# Nanobody substitutions against an ArsR family regulator

The binder, a nanobody, covered a helix near the target's C-terminus, an extended stretch near its N-terminus and the edge of a central loop. The target was an ArsR family transcriptional regulator from Betaproteobacteria. All structures and outcomes came from computer prediction, with nothing measured at the bench.

Target sequence: MSTSCCDPQAPIEVPALSEEQIALMCKALGHPARLRLFKHLAQFGQCYFGSLADILPLAPSTISKHVTILREAGLISGASDEQRMCYCVERERFALLQLALGGI

Starting nanobody: QVKLQESGGGLVQPGGSLRLSCASSVPVSSIFEMGWYRQAPGKQRELVAGIYDSGSTDYADSVKGRFTISRDDAKNTVFLQMNSLTTEDTAVYYCNALLYRGNRVGSYWGQGTQVTVSS

Computed backbone of the complex, before any changes:
Amino acid sequence: MSTSCCDPQAPIEVPALSEEQIALMCKALGHPARLRLFKHLAQFGQCYFGSLADILPLAPSTISKHVTILREAGLISGASDEQRMCYCVERERFALLQLALGGI
Amino acid sequence: QVKLQESGGGLVQPGGSLRLSCASSVPVSSIFEMGWYRQAPGKQRELVAGIYDSGSTDYADSVKGRFTISRDDAKNTVFLQMNSLTTEDTAVYYCNALLYRGNRVGSYWGQGTQVTVSS
Repeated sequence: MSTSCCDPQAPIEVPALSEEQIALMCKALGHPARLRLFKHLAQFGQCYFGSLADILPLAPSTISKHVTILREAGLISGASDEQRMCYCVERERFALLQLALGGI
Repeated sequence: QVKLQESGGGLVQPGGSLRLSCASSVPVSSIFEMGWYRQAPGKQRELVAGIYDSGSTDYADSVKGRFTISRDDAKNTVFLQMNSLTTEDTAVYYCNALLYRGNRVGSYWGQGTQVTVSS
């Protein structure tokens, strides 16, 4: 059974980001490990079922902390089944971040 | 209302080719990102190829060198040329568009088109 991740829904309209949300996203991406992870997950928009240690040569607790920061900022979403974590990028929110930063 | 209409799916033999089309009810020049996704039975929908308003493209590793995404602004259409197809490419293929609406983003999907690669 596949774990659902980045499963598209009916057409949606995502509202503008608040200044607080923009700042949180920038802070979350402002670390080399988190940027590398984000870029990898964004490549396909698909669920990543492998170990995040294959992307980041870091201890599991450190990887978990980085994942939490990205998730709490609303940049990635994730689900787990018993053996695997499945992560994907919040594409619409990232597009809004790009728009907001372009307007500075 | 933004509407996307996929076409071009069908049954094809391994090694064959298909060309998918995604017609848009709005100018594709107004769309920040368009992409093709696919969903095989029992699997999650995955990105296959994307094209940005800049003209930049991105591809899933599994399709690089075999698939080409392109856009035709005059026809308001994005295409996916699929060559050297294998049974692993069997899926429903969906078109997606992200548009900026002022300082908001809308995300829109087509209904999908079936691609079946089988002897």

Residues are numbered sequentially along each chain, without an antibody numbering scheme. Every substitution was made in the binder, on the running best, which at first was the starting design.

1. Arg101→Trp ranked about level with the running best and was not kept. Both side chains at this CDR3 position only grazed the target's Glu13, suggesting that the positive charge contributed little.

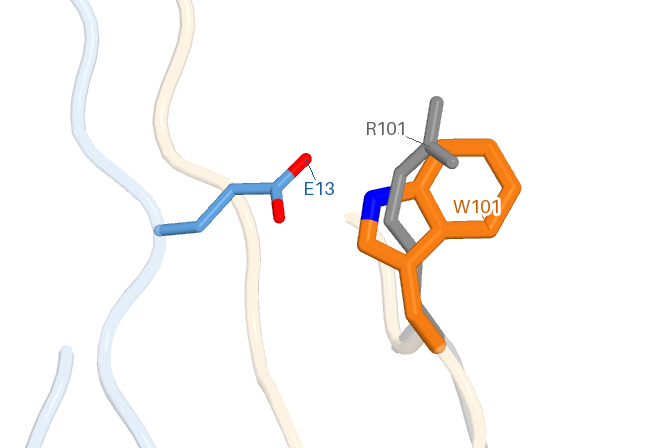
Arg101→Trp beside the target's Glu13, with the old side chain in gray, the new one in orange and target residues in blue. In every panel, a dashed line is a polar contact in that particular model; the text goes by what most predictions agree on, which may be fewer bonds.

2. Glu33→Leu/Tyr100→Leu scored far below the running best. No reliable pose emerged. In CDR3, Tyr100 had packed against the target's Ala95 and Leu99 and hydrogen-bonded to the Ala95 backbone, a bond leucine's side chain cannot make. CDR1's Glu33 had only brushed the target's Arg91. Either substitution could have been responsible.

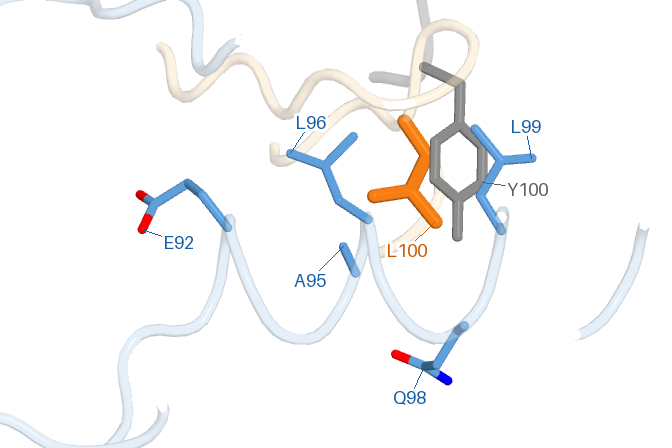
Tyr100→Leu, overlaid on the earlier design's pose, near the target's Ala95 and Leu99.

3. Asp58→Glu left the ranking essentially unchanged and was dropped. The CDR2 aspartate had marginal contact with the target's Gln43, and the longer glutamate found no consistent partner.

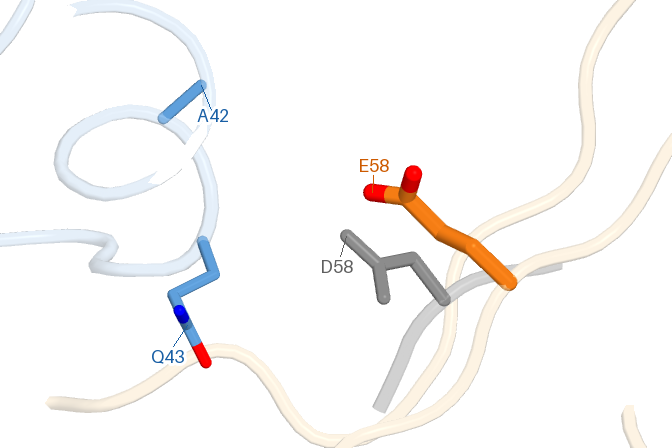
Asp58→Glu with the target's Ala42 and Gln43.

4. Glu33→Leu/Arg101→Phe ranked far worse. The complex could not be placed with confidence. The original residues had only skimmed the target's Arg91 and Glu13, respectively. Since position 101 had tolerated an aromatic ring, suspicion fell on Leu33, a hydrophobic group beside a charged one.

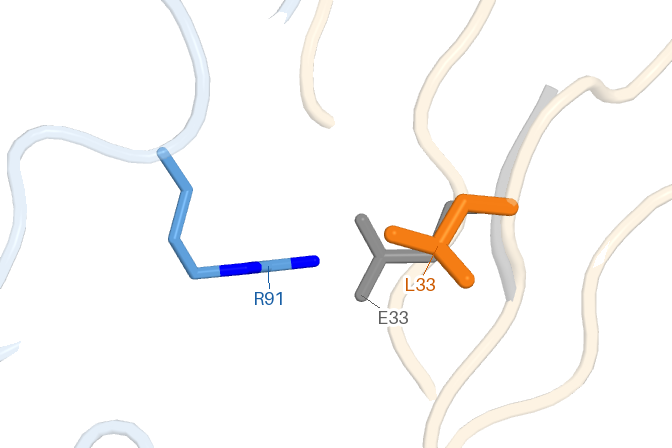
Glu33→Leu, overlaid on the earlier design's pose, beside the target's Arg91.

5. Glu33→Gln scored on a par with the running best, which stayed in place. Glutamine kept the faint contact with the target's Arg91. The negative charge thus seemed dispensable, while the two leucine variants hinted that polarity mattered.

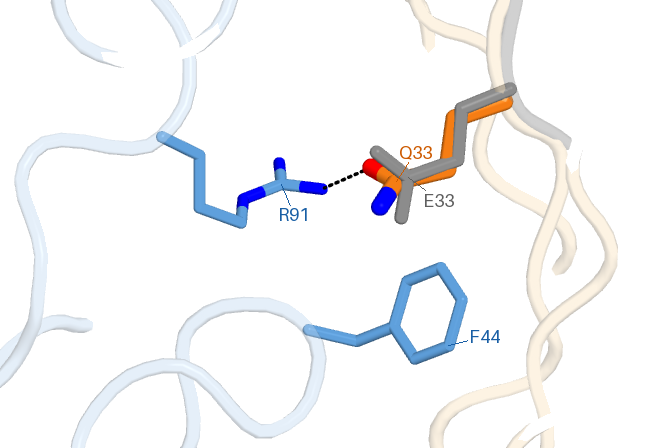
Glu33→Gln with the target's Phe44 and Arg91.

6. Asn96→Gln/Arg104→Leu underperformed in silico. Its pose was uncertain. In CDR3, Asn96 had hydrogen-bonded to the target's Arg91, while Arg104 had lain against the target's Glu13 and Pro15, forming a salt bridge with the former. A longer amide may have fitted poorly, and leucine could not pair with an acid, but the effects were not separated.

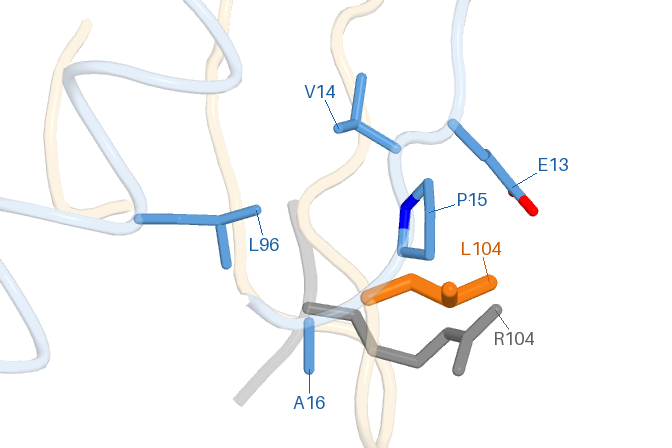
Arg104→Leu along the target's Glu13, Val14 and Pro15.

7. With Tyr100→Leu/Gly106→Pro, the design ranked far worse. The prediction settled on no dependable arrangement. Besides removing Tyr100's ring and hydroxyl from the target helix, this variant put proline where glycine had skirted the target's Ile12 and Glu13. Proline might have distorted the neighboring backbone pairing between CDR3 and the target.

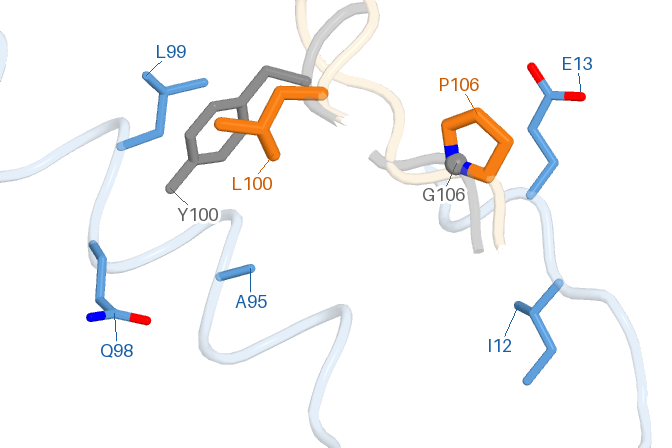
Tyr100→Leu/Gly106→Pro near the target's Ile12, Glu13, Ala95 and Leu99.

8. Tyr52→Phe/Val105→Met ranked better and became the running best. In CDR3, Met105 retained valine's backbone hydrogen bond with the target's Val14 and its packing on Glu92, Ala95 and Leu96, and also reached Leu99. CDR2's Phe52 just touched the target's Gln98, where tyrosine had made no steady contact.

Elsewhere, the binder's Phe32 gained packing on the target's Gln98 and Leu99, and the binder's Gln44 bonded to the target's Phe49 backbone. Asn103 lost its packing on the target's Ala16, and Ser107 its hydrogen bond to the target's Glu92. Fuller coverage of the helix's hydrophobic face was a plausible reason for the gain, though neither substitution was tested alone.

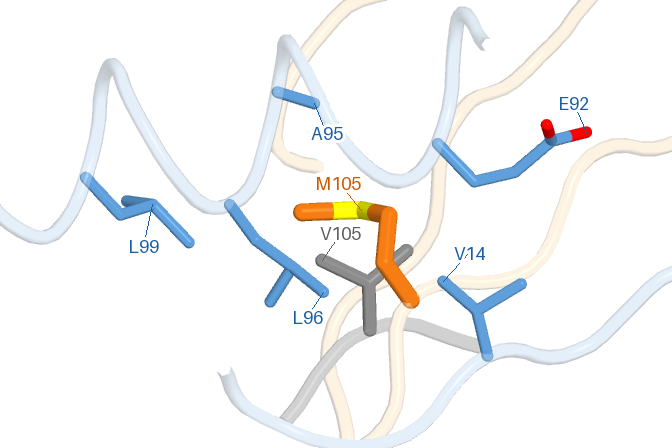
Val105→Met among the target's Val14, Glu92, Ala95, Leu96 and Leu99.

9. Asp58→Lys scored above the running best and was carried forward. Neither residue made steady contact with the target, and a salt bridge that the binder's Arg101 had by then formed with the target's Glu13 disappeared. The contacts did not explain the improvement.

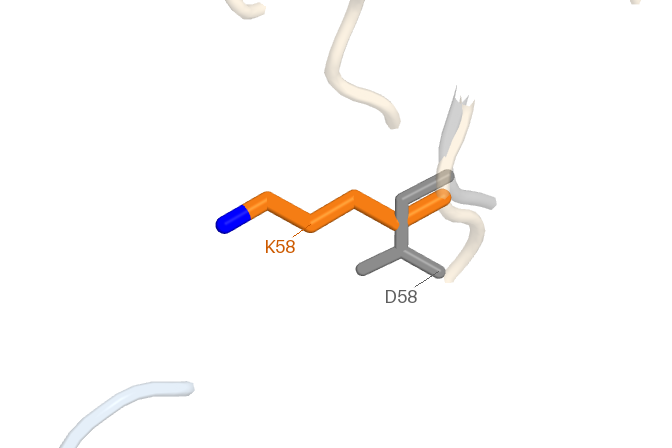
Asp58→Lys, with no target residue close enough to be drawn.

10. Gly106→Ser/Ser107→Asn outperformed the running best in silico and replaced it. Ser106, like glycine, lightly touched the target's Ile12, Glu13 and Glu92. Asn107 still packed on Glu92 but lacked serine's backbone hydrogen bond with Ile12. The binder's framework Tyr37 gained packing on the target's Arg91, while its Tyr108 lost a hydrogen bond to the target's Glu13. CDR3 may have settled differently, but the contacts offered no clear cause.

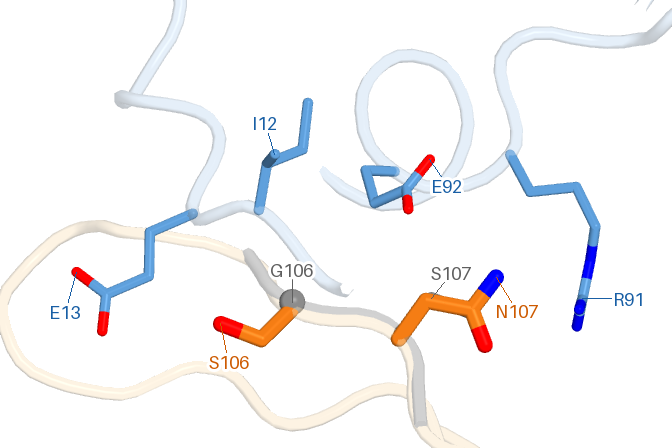
Gly106→Ser/Ser107→Asn with the target's Ile12, Glu13, Arg91 and Glu92.

11. Phe32→Tyr/Leu98→Phe ranked far worse. In CDR1, Tyr32 kept phenylalanine's packing on the target's Ala95 and Leu99 but lost Gln98. In CDR3, Phe98 spread beyond leucine's partner, the target's Arg91, onto Glu92 and Ala95. Despite these added contacts, the extra bulk or the new hydroxyl may have suited the helix poorly.

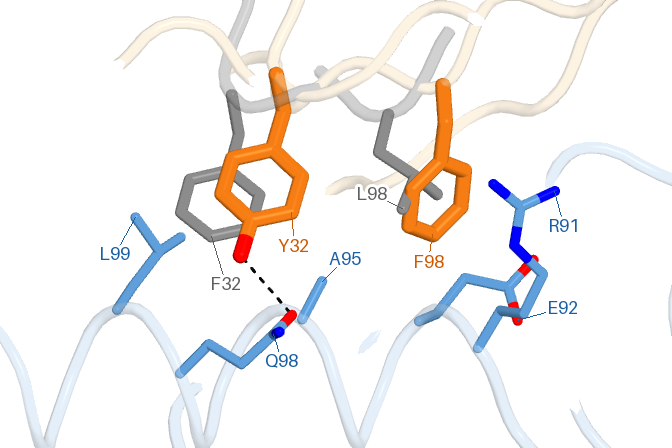
Phe32→Tyr/Leu98→Phe against the target's Arg91, Glu92, Ala95, Gln98 and Leu99.

12. Phe32→Leu/Asn103→Ser fell far below the running best in the ranking. No trustworthy pose was found. Phe32 had covered the target's Ala95, Gln98 and Leu99, and CDR3's Asn103 had paired backbone to backbone with the target's Ala16. Serine could in principle keep that bond, making the lost ring the likelier cause.

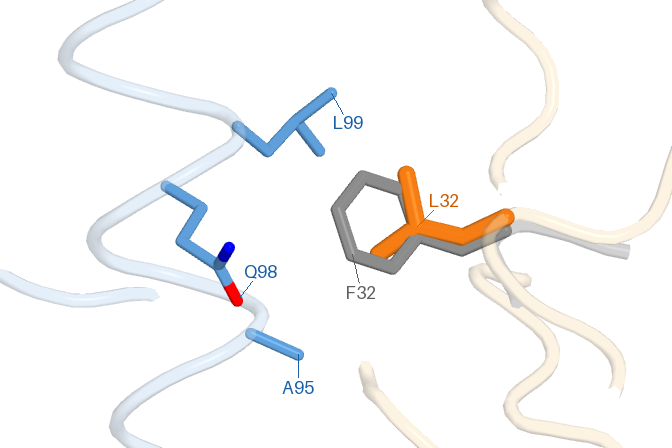
Phe32→Leu beside the target's Ala95, Gln98 and Leu99.

13. Arg104→His/Asn107→Tyr underperformed in silico by a wide margin. His104 still lay along the target's Glu13, Val14 and Pro15, and Tyr107 still packed on Glu92. The binder's Glu33 gained a salt bridge with the target's Arg91 and its Leu98 reached Glu92, while Tyr100 left the target's Leu96. These shifts did not clearly explain the drop, though less positive charge near Glu13 may have contributed.

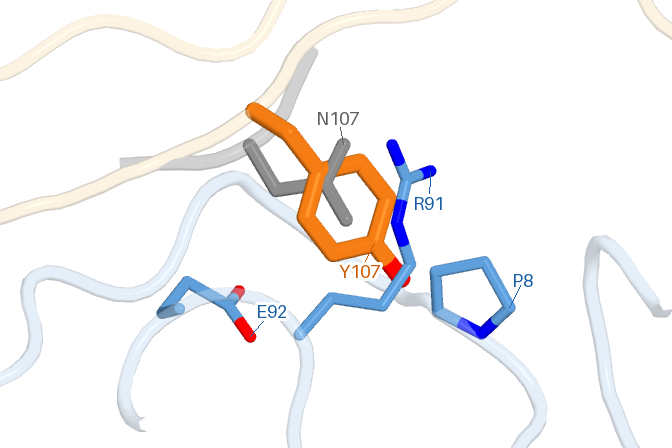
Asn107→Tyr with the target's Pro8, Arg91 and Glu92.

14. Phe32→Ile/Arg104→Gln scored far below the running best. Its placement on the target was unreliable. Isoleucine offered no flat ring for the target's Ala95, Gln98 and Leu99, and glutamine was shorter and uncharged where arginine had run along the target's Glu13 to Pro15. Either loss could have mattered.

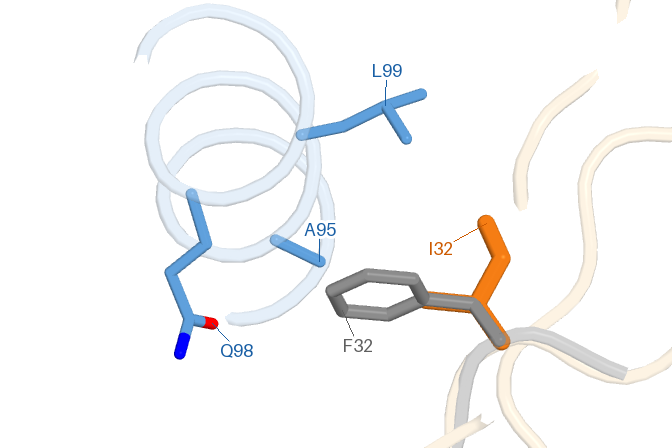
Phe32→Ile, overlaid on the earlier design's pose, near the target's Ala95, Gln98 and Leu99.

15. The Phe32→Asn/Asn103→Val variant ranked far worse. It too lacked a convincing pose. A small polar residue was probably a poor match for the helix patch that Phe32 had covered, and branched valine may have disturbed the backbone bond between position 103 and the target's Ala16.

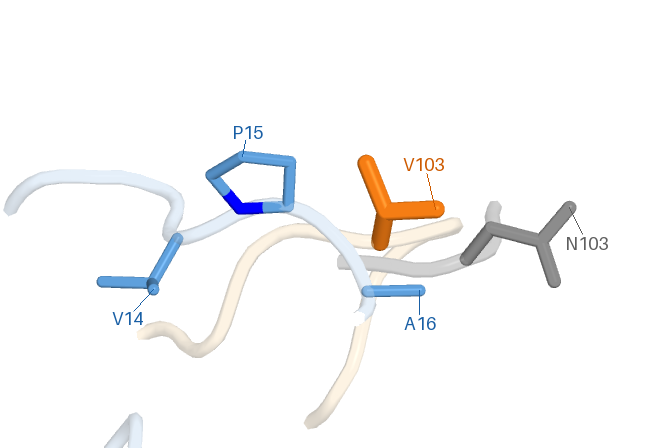
Asn103→Val, overlaid on the earlier design's pose, beside the target's Val14, Pro15 and Ala16.

16. Met105→Leu scored far below the running best. This substitution alone left the pose in doubt. Methionine had bonded through its backbone to the target's Val14 and packed on Glu92, Ala95 and Leu96. Leucine is also hydrophobic, so its branched shape was the likely difficulty.

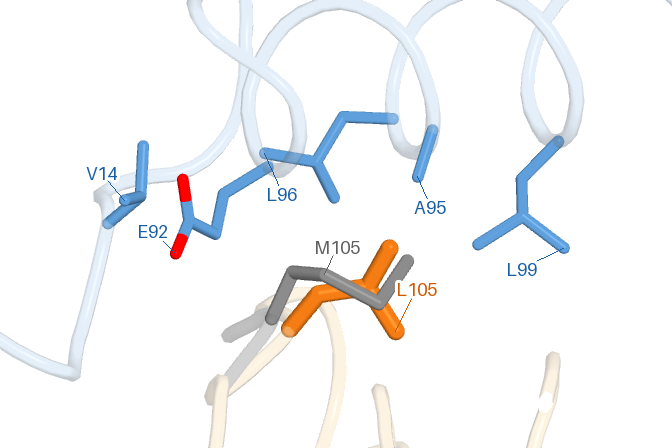
Met105→Leu among the target's Val14, Glu92, Ala95, Leu96 and Leu99.

17. Met105→Val/Ser107's return through Asn107→Ser ranked far worse. Both were starting residues. Val105 matched methionine's contacts, Ser107 regained hydrogen bonds to the target's Ile12 backbone and Glu92, and Asn103 again packed on the target's Ala16. However, the binder's Glu46 lost packing on the target's Phe44, and Tyr100 on the target's Leu96. The result fitted a preference for flexible, unbranched methionine, without isolating it.

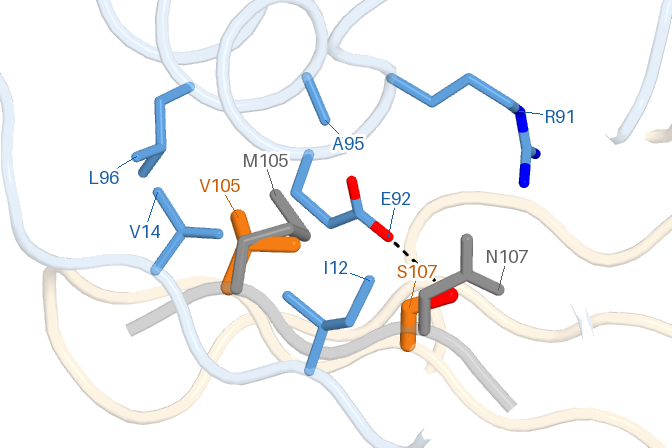
Met105→Val/Asn107→Ser with the target's Ile12, Val14, Glu92, Ala95 and Leu96.

18. Asn96→Lys ranked worse. It replaced a hydrogen bond to the target's Arg91 with a nearby positive charge, probably causing repulsion. The binder's Tyr37 lost both its hydrogen bond and its packing with Arg91, and its Glu46 left the target's Phe44. A new hydrogen bond from Asn107 to the target's Glu92 did not compensate.

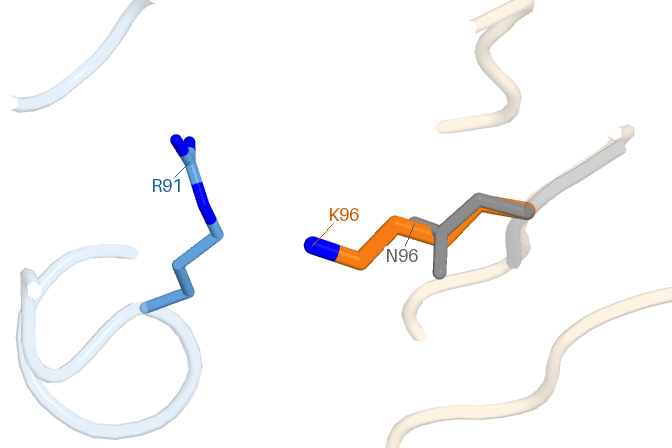
Asn96→Lys beside the target's Arg91.

The best design overall was variant 10, carrying Tyr52→Phe/Asp58→Lys/Val105→Met/Gly106→Ser/Ser107→Asn. It ranked far better than the start and had a confidently predicted interface.

Final nanobody: QVKLQESGGGLVQPGGSLRLSCASSVPVSSIFEMGWYRQAPGKQRELVAGIFDSGSTKYADSVKGRFTISRDDAKNTVFLQMNSLTTEDTAVYYCNALLYRGNRMSNYWGQGTQVTVSS

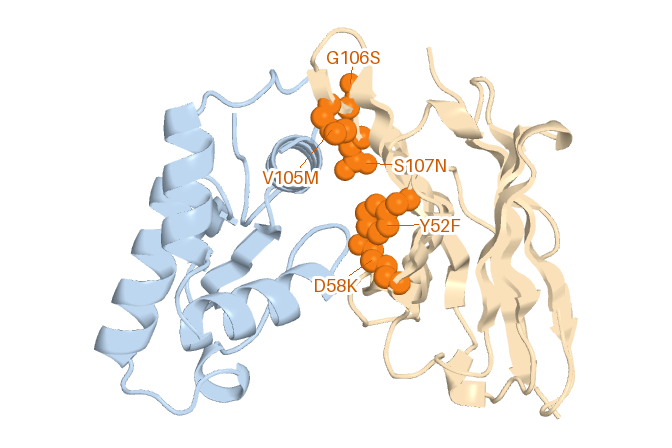
The whole final complex, with the target in pale blue, the binder in pale orange and side chains that differ from the start as orange spheres.

The predictions favored covering the target helix from Glu92 to Leu99 with the binder's Phe32, Tyr100 and Met105. Methionine clearly beat leucine at 105. Every variant replacing Phe32 or Tyr100 ranked far worse, although each carried a second substitution.

Around the target's Arg91, the modelled interface favored neutral hydrogen-bonding partners, the binder's Tyr37 and Asn96, with Leu98 alongside and a polar residue at 33. Along the target's Glu13 to Ala16, it used backbone bonds from binder positions 103 and 105 and the long side chain of Arg104. Binder framework residues 44 to 47 met the target's central loop but were never varied. Lys58, and Ser106 together with Asn107, were favored for unclear reasons.

The clearest things to avoid, on these predictions, were leucine at binder position 105 and a positive charge at 96. Evidence from paired substitutions also argued against leucine at 33 and against replacing Phe32, Tyr100 or Arg104.